A phenylalanine sits on a loop of the ferredoxin-type protein NapF from Thalassotalea, a few residues from an aspartate on a neighboring helix. That surface is our target, and our binder is a helical miniprotein of 79 residues. None of these binders has been made or tested, so every structure and binding effect is a prediction.

Here is the target: MATLRHVDLSRRRFLRVQARQAVTHFRLPWSISEQHFVSHCTQCQQCLDVCETNIIELDSDGLPYLNFSKNECTFCGACFDKCPEPLFRDKSEPAFFGQLNIKTSCLAQQQIFCQSCADSCDQQAIRFAYKQAVPTPEIDQQACNQCGACISVCPNQSTELINTENIDLNRRSRL

And here is the starting binder: GEEEKMIEKMKKALELLKEYVKEKGTRRTKRIVKSIERKIEEPGFEYAVKELGEQYIEQRMVYNFKDEELLEEVKKILQ

Backbone model:
Amino acid sequence: MATLRHVDLSRRRFLRVQARQAVTHFRLPWSISEQHFVSHCTQCQQCLDVCETNIIELDSDGLPYLNFSKNECTFCGACFDKCPEPLFRDKSEPAFFGQLNIKTSCLAQQQIFCQSCADSCDQQAIRFAYKQAVPTPEIDQQACNQCGACISVCPNQSTELINTENIDLNRRSRL
Amino acid sequence: GEEEKMIEKMKKALELLKEYVKEKGTRRTKRIVKSIERKIEEPGFEYAVKELGEQYIEQRMVYNFKDEELLEEVKKILQ
């Protein structure tokens, strides 16, 4: 098959992002929005070098995103400070637009004793109350700082952060 | 009872874990030791002892520590 196109890779990436119905990944902490990040990131990769927990990876378009499968965000701000582009909100704001979710594949929800996610949570946002049965996790979303520490420790990969950017942007635009 | 004896063994193992993370701990392993220390004192901990006994601590070690010698030492304390 012949493929003869002056394909502008920047334009191709831009069109892919615009076609998405939901943002499913997380950019660097304090990022303004997915669209703004894609439009202004120069792909210099300096943020990767300074991440103390090494969670910054590149997607298929060469743009940085956070992978929580092996470690957490410590909110150190190194990636924020190193980035030469105006990608960020104020550090006093929440770092992410997200919500913690524990899927039905959770061992404790299947009556297999496990509390690993609560063990890793410095905010004590995940509680296991004993009520005469195998305790199941309860999440305090307001206490959760969305660091991702509970994700890599889950033995059955049942813990996830869900990106809620599209929901939050819609709420803001209705003001 | 047998639950009280197991809890005393768990406290002994906890002291070993506390010394270990002081020298070789990561953020993750220090958090787990601190969590175990807190939960041993929580109301209802005896249900965890009944369900898991010695495996309460071992399960947390298997997922989070990469030190076979430590694991063997903890197992000896708990048996």
């Amino acid at each position: 098959m012949a493929t003869l196109r002056h394909v502008d890779l920047s334009r191709r990436r831009f069109l892919r992002v615009q076609a998405r119905q939901a943002v499913t990944h997380f950019r660097l902490p304090w990022s303004i929005s997915e669209q703004h990040f894609v439009s202004h990131c120069t792909q210099c990769q300096q943020c990767l070098d300074v991440c103390e927990t090494n969670i910054i990876e590149l997607d298929s378009d060469g743009l940085p995103y956070l992978n929580f499968s092996k470690n957490e965000c410590t909110f150190c701000g190194a990636c924020f400070d190193k980035c030469p582009e105006p990608l960020f909100r104020d550090k006093s704001e929440p770092a992410f637009f997200g919500q913690l979710n524990i899927k039905t594949s959770c061992l404790a929800q299947q009556q297999i004793f496990c509390q690993s996610c609560a063990d890793s949570c410095d905010q004590q946002a995940i509680r296991f109350a004993y009520k005469q049965a195998v305790p199941t996790p309860e999440i305090d979303q307001q206490a959760c700082n969305q660091c991702g520490a509970c994700i890599s420790v889950c033995p059955n990969q049942s813990t996830e952060l869900i990106n809620t950017e599209n929901i939050d942007l819609n709420r803001r635009s209705r003001l | 009872g047998e639950e009280e004896k197991m809890i005393e063994k768990m406290k002994k193992a906890l002291e070993l874990l506390k010394e270990y993370v002081k020298e070789k701990g990561t953020r993750r392993t220090k958090r787990i030791v601190k969590s175990i220390e807190r939960k041993i004192e929580e109301p209802g901990f005896e249900y965890a002892v009944k369900e898991l006994g010695e495996q309460y601590i071992e399960q947390r070690m298997v997922y989070n520590f990469k030190d076979e010698e430590l694991l063997e030492e903890v197992k000896k304390i708990l048996q």

The binder surrounds that phenylalanine, target Phe113, with Ala48, Leu52 and Tyr56. Its Ser35, Lys39 and Arg60 meet the aspartate, target Asp119, while its Arg31 pairs with target Glu72 and Asp122. We build each variant on the best sequence so far, the working design, and compare the two. Mutations are always in the binder.

We begin with Lys39→His/Tyr47→Lys. Lys39 hydrogen-bonds to target Gln115 and forms a salt bridge with Asp119, while Tyr47 rests against target Tyr130. Predicted binding is improved, and this becomes the working design. His39 only grazes its partners and Lys47 has no steady contact, but binder Gln59 now reaches target Cys114 and Ser116, and Arg60 hydrogen-bonds to Gln115. The benefit may therefore be indirect.

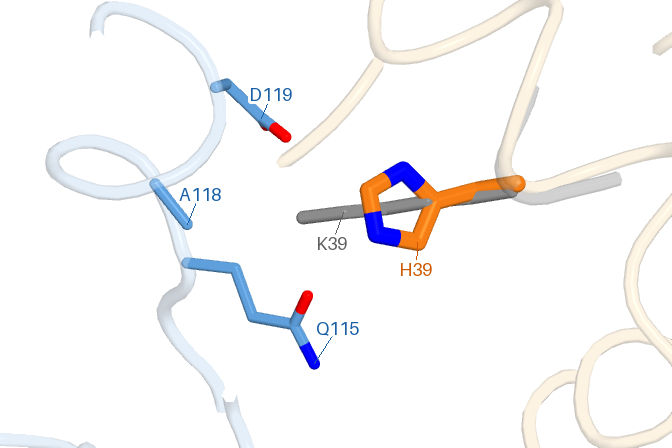
Lys39→His beside target Gln115, Ala118 and Asp119, with the old side chain gray, the new one orange and target residues blue. Throughout, dashed lines are the polar contacts of just the one model drawn; a bond that most other predictions lack is treated as absent in the text.

Next comes Tyr56→Arg/Asn64→Glu. The tyrosine lies against target Phe113, and the asparagine hydrogen-bonds to target Ser116. Predicted binding is far weaker, with no reliable bound arrangement. Losing an aromatic partner for Phe113 could be responsible, as could adding an acid near an acidic surface.

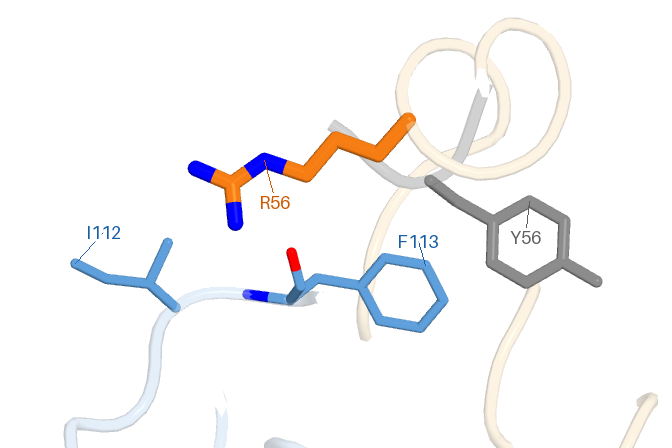
Tyr56→Arg with target Ile112 and Phe113.

Now consider Arg27→Ser/Gln59→Tyr/Asn64→Tyr. Arg27 touches target Thr74, Gln59 runs along the target from Phe113 to Ser116, and Asn64 also bonds to Ser116. This variant scores far below the working design, and its placement is uncertain. Two bulky rings may fit poorly where amides made hydrogen bonds, though the lost arginine could matter too.

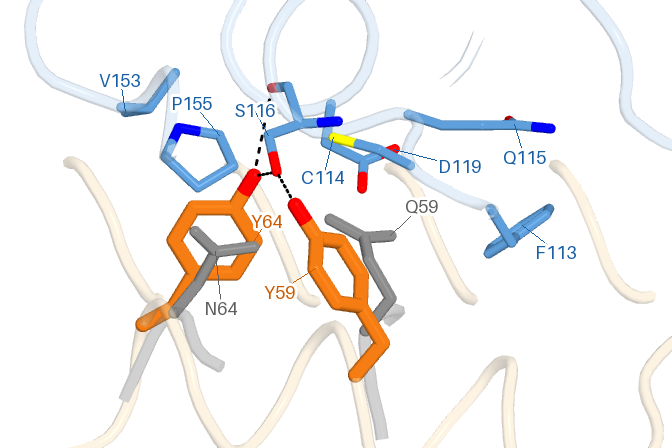
Gln59→Tyr/Asn64→Tyr near target residues including Phe113, Cys114, Gln115 and Ser116.

Ile32→Val/His39→Lys shortens a side chain resting on target Asp119 and replaces the histidine that skims Gln115 and Asp119. The pair is predicted to be tolerated, with binding about unchanged, so we keep the working design. Val32 still meets Asp119, and Lys39 does not recover its salt bridge, which may be why little changes.

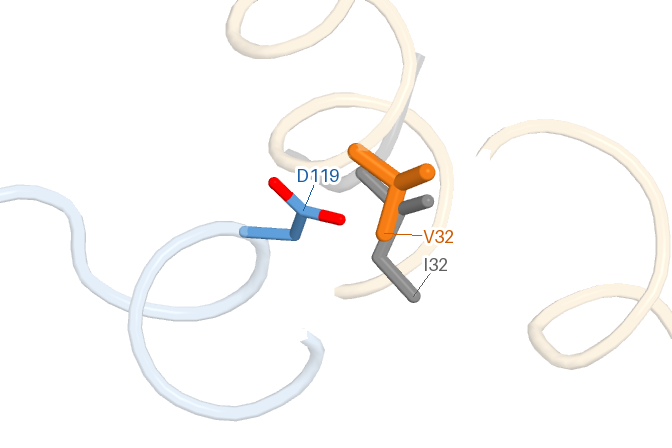
Ile32→Val next to target Asp119.

What about Arg31→Val/His39→Arg/Gln55→Phe? Arg31 bridges target Glu72 and Asp122 and bonds to the Ser120 backbone. His39 makes only glancing contacts, and Gln55 bonds to the backbone of target Phe113. The combination is predicted to be severely damaging, and no dependable complex emerges. Valine cannot replace any of the arginine's polar bonds, making it a likely culprit among the three.

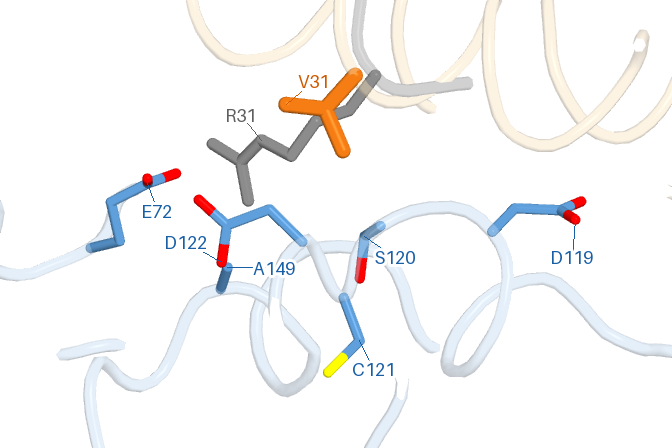
Arg31→Val among target residues including Glu72, Ser120 and Asp122.

With Leu52→Ala/Arg60→Met, we change a leucine lying on target Phe113 and the arginine that holds target Gln115 and Asp119. Predicted binding is reduced. The binder sits differently, with Ala52 brushing target Leu107 and Met60 against target Val153. Removing both a hydrophobic contact and a salt bridge probably loosens the original orientation.

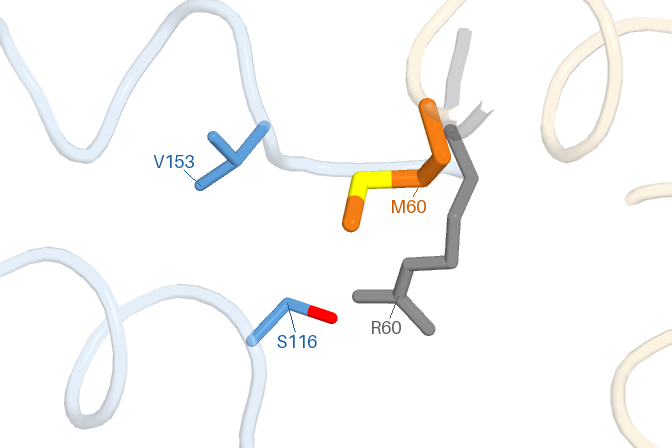
Arg60→Met with target Ser116 and Val153, the old binder overlaid on the new pose.

In Phe45→Tyr/Arg60→Glu, that same arginine changes alongside a residue with no lasting target contact. Predicted binding is much weaker, and the binder finds no convincing position. The likely reason is charge reversal, since glutamate would face the negative charge of target Asp119.

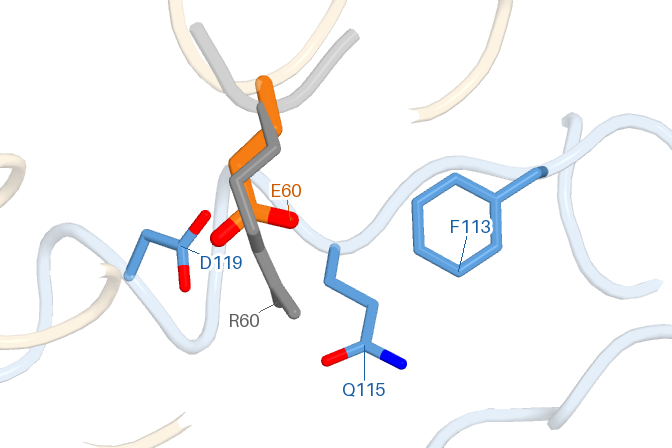
Arg60→Glu overlaid on the earlier pose, with target Phe113, Gln115 and Asp119.

Take His39→Lys/Gln59→Ser/Met61→Val. His39 is only lightly engaged, Gln59 hydrogen-bonds to target Ser116 and the Gln115 backbone, and Met61 has no steady partner on the target. Predicted binding is far stronger, and all three mutations enter the working design. Lys39 regains its bonds to Gln115 and Asp119, Ser59 just brushes Phe113, and Val61 stays out of contact. Meanwhile binder Tyr63 reaches target Cys114 and the Phe113 backbone. A smaller residue at 59 may let this helix settle better, though no mutation can take sole credit.

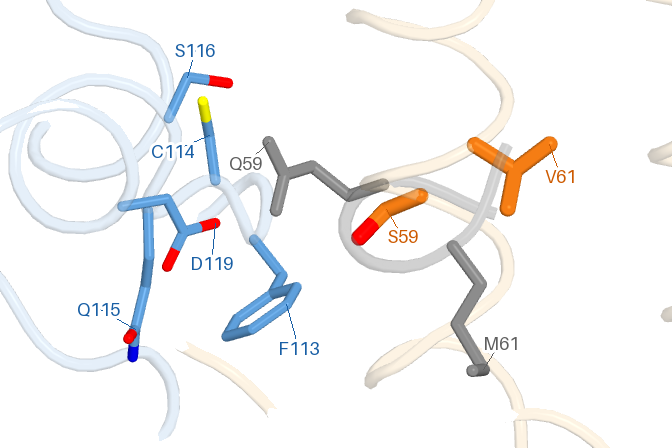
Gln59→Ser/Met61→Val with target Phe113 through Ser116 and Asp119.

Arg31→Ser/Arg60→Asn replaces the arginines paired with target Glu72, Asp122 and Asp119. The variant scores far below the working design. Ser31 still hydrogen-bonds to Asp122, and Asn60 to Asp119, but both positions lose their salt bridges. Short, neutral donors seem to be poor substitutes for long, charged ones here.

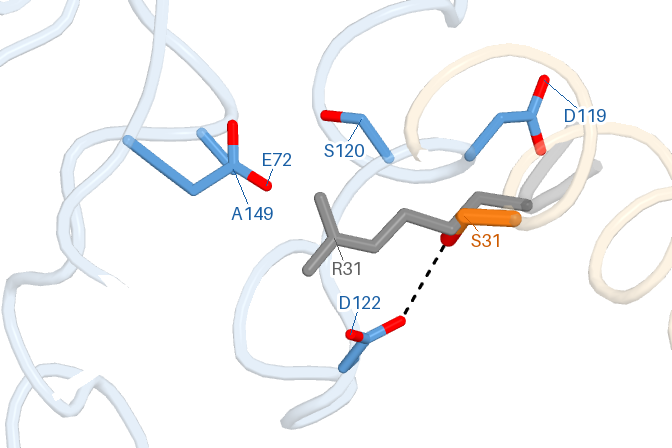
Arg31→Ser with nearby target residues, including Glu72, Ser120 and Asp122.

We turn to Arg27→Met/Ser35→Asp. In the working design, Arg27 now forms a salt bridge with target Glu72, and Ser35 hydrogen-bonds to target Asp119. Predicted binding is sharply reduced, leaving no trustworthy structure. Both changes plausibly hurt, since one removes an attraction and the other puts two carboxylates together.

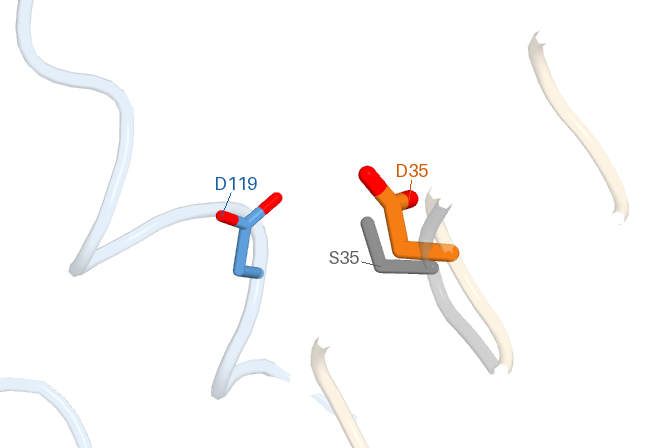
Ser35→Asp beside target Asp119, overlaid on the earlier pose.

Ser35→Tyr/Glu51→Tyr changes that serine again, along with a glutamate that hardly reaches target Ala133. This is predicted to be highly damaging. We have no reliable contacts to inspect, but a tyrosine ring may be too large for the serine's place against Asp119.

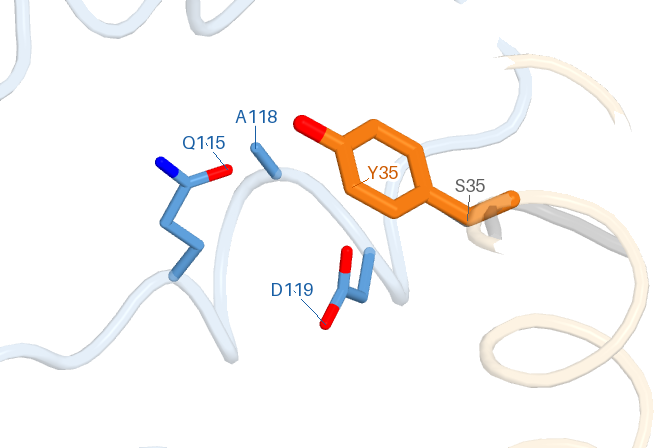
Ser35→Tyr overlaid on the earlier pose, with target Gln115, Ala118 and Asp119.

Now try Arg27→Gln/Glu51→Arg, which alters the partner of target Glu72 and the glutamate near target Ala133. Predicted binding is far weaker, with no well-defined complex. The binder has become more positive overall, so the position of a charge probably matters more than the total.

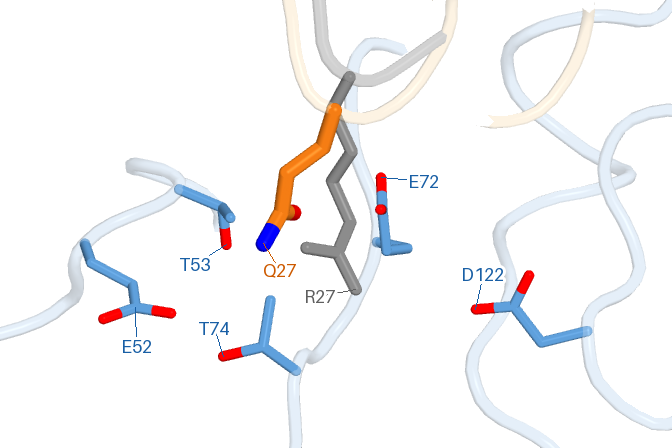
Arg27→Gln near target residues including Glu72, Thr74 and Asp122.

In Ile32→Lys/Arg38→Asn, the outgoing residues lean on target Asp119 and Gln124, respectively. The result scores far below the working design and cannot be placed with confidence. A lysine near an aspartate sounds attractive, but it may disturb the packing isoleucine provides, and asparagine may fall short of Gln124.

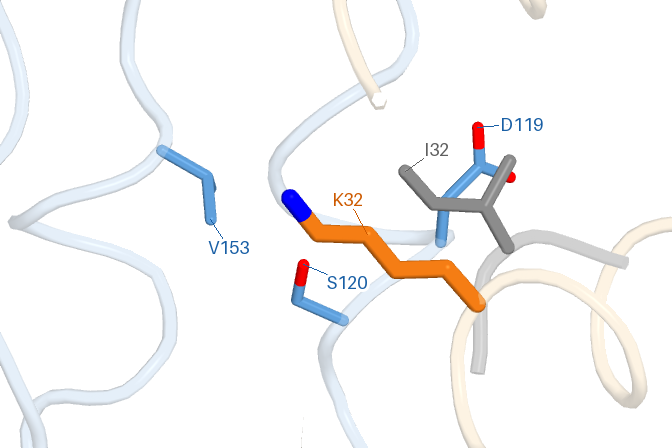
Ile32→Lys with target Asp119, Ser120 and Val153.

Then we have Ser35→Tyr/Tyr63→Met/Asn64→Thr. Ser35 bonds to target Asp119, Tyr63 contacts target Phe113, Cys114 and Pro155, and Asn64 bonds to target Ser116. Predicted binding is greatly reduced. The binder relocates, putting Tyr35 on target Glu52, Thr53 and Thr74, Met63 by Phe75 and Asn145, and Thr64 by Gln123. These contacts probably reflect a failure to fit the original site.

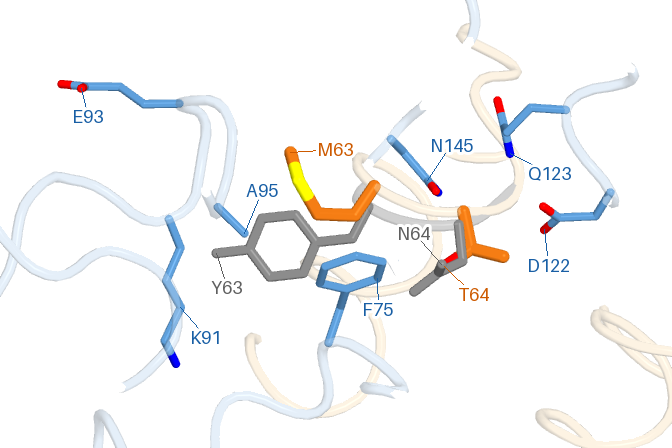
Tyr63→Met/Asn64→Thr near target Phe75, Gln123 and Asn145, the old binder overlaid on the new pose.

Ile32→Val/Ser59→Asn trims the isoleucine on target Asp119 and enlarges the serine that skims target Phe113. The pair is predicted to be advantageous and joins the working design. Asn59 lies against Phe113 and hydrogen-bonds to its backbone, while binder Arg28 gains a bond to the backbone of target Val153. Val32 scarcely meets Asp119, and Lys39 loses its bonds to Gln115 and Asp119. The new backbone bonds may outweigh those losses.

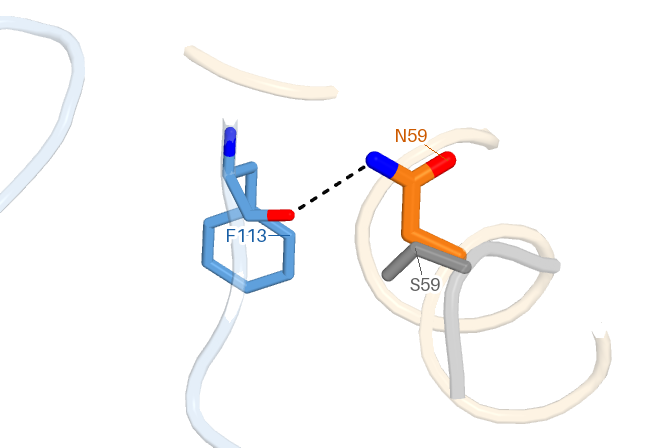
Ser59→Asn beside target Phe113.

Consider Arg27→Lys/Leu52→Ile/Gln55→Leu. Arg27 pairs with target Glu72, Leu52 rests on target Phe113, and Gln55 grazes that same residue. Predicted binding is much weaker, with no credible bound arrangement. Lysine keeps the charge and isoleucine the hydrophobicity, so shape may matter, though losing the polar glutamine could also be responsible.

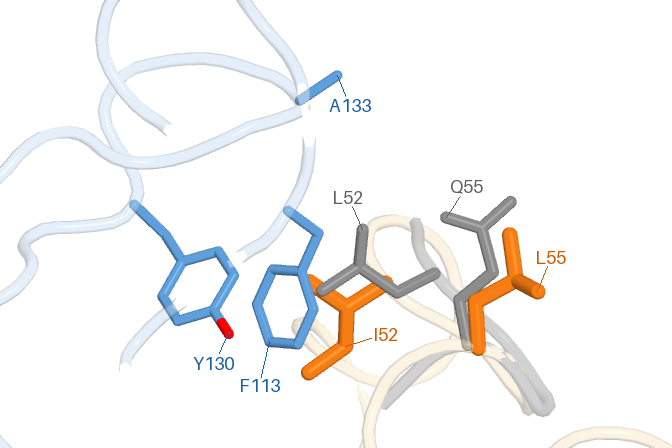
Leu52→Ile/Gln55→Leu overlaid on the earlier pose, with target Phe113, Tyr130 and Ala133.

The best design overall thus carries Ile32→Val/Tyr47→Lys/Gln59→Asn/Met61→Val, with position 39 back to lysine. Its interface is modelled with confidence, and its predicted binding is far stronger than that of the start.

Here is its sequence: GEEEKMIEKMKKALELLKEYVKEKGTRRTKRVVKSIERKIEEPGFEKAVKELGEQYIENRVVYNFKDEELLEEVKKILQ

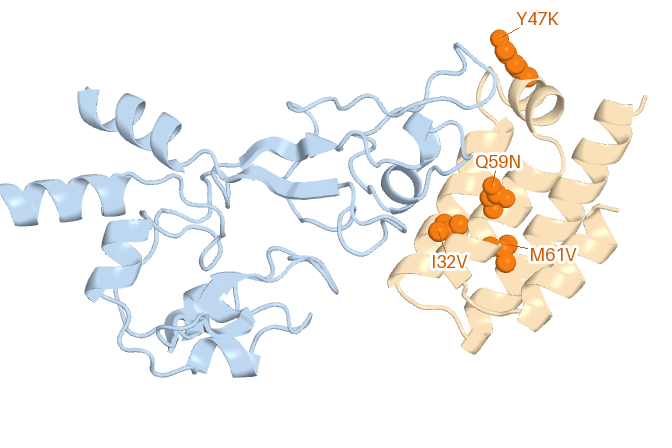
The whole final complex, with the target pale blue, the binder pale orange and side chains that differ from the start as orange spheres.

So what does this target want? Remembering that the mutations came in groups, we can say the predictions favor arginines at binder positions 27, 31 and 60, facing target Glu72, Asp122 and Asp119, with a small serine at 35 bonding to Asp119. Around target Phe113, they favor leucine at 52 and a compact polar residue at 59, with asparagine able to reach the backbone. They also favor keeping binder Tyr56, Tyr63 and Asn64, whereas a salt bridge from position 39 appears dispensable. They argue against acids facing Asp119, bulky rings at 35 or 59, and neutral replacements for those three arginines.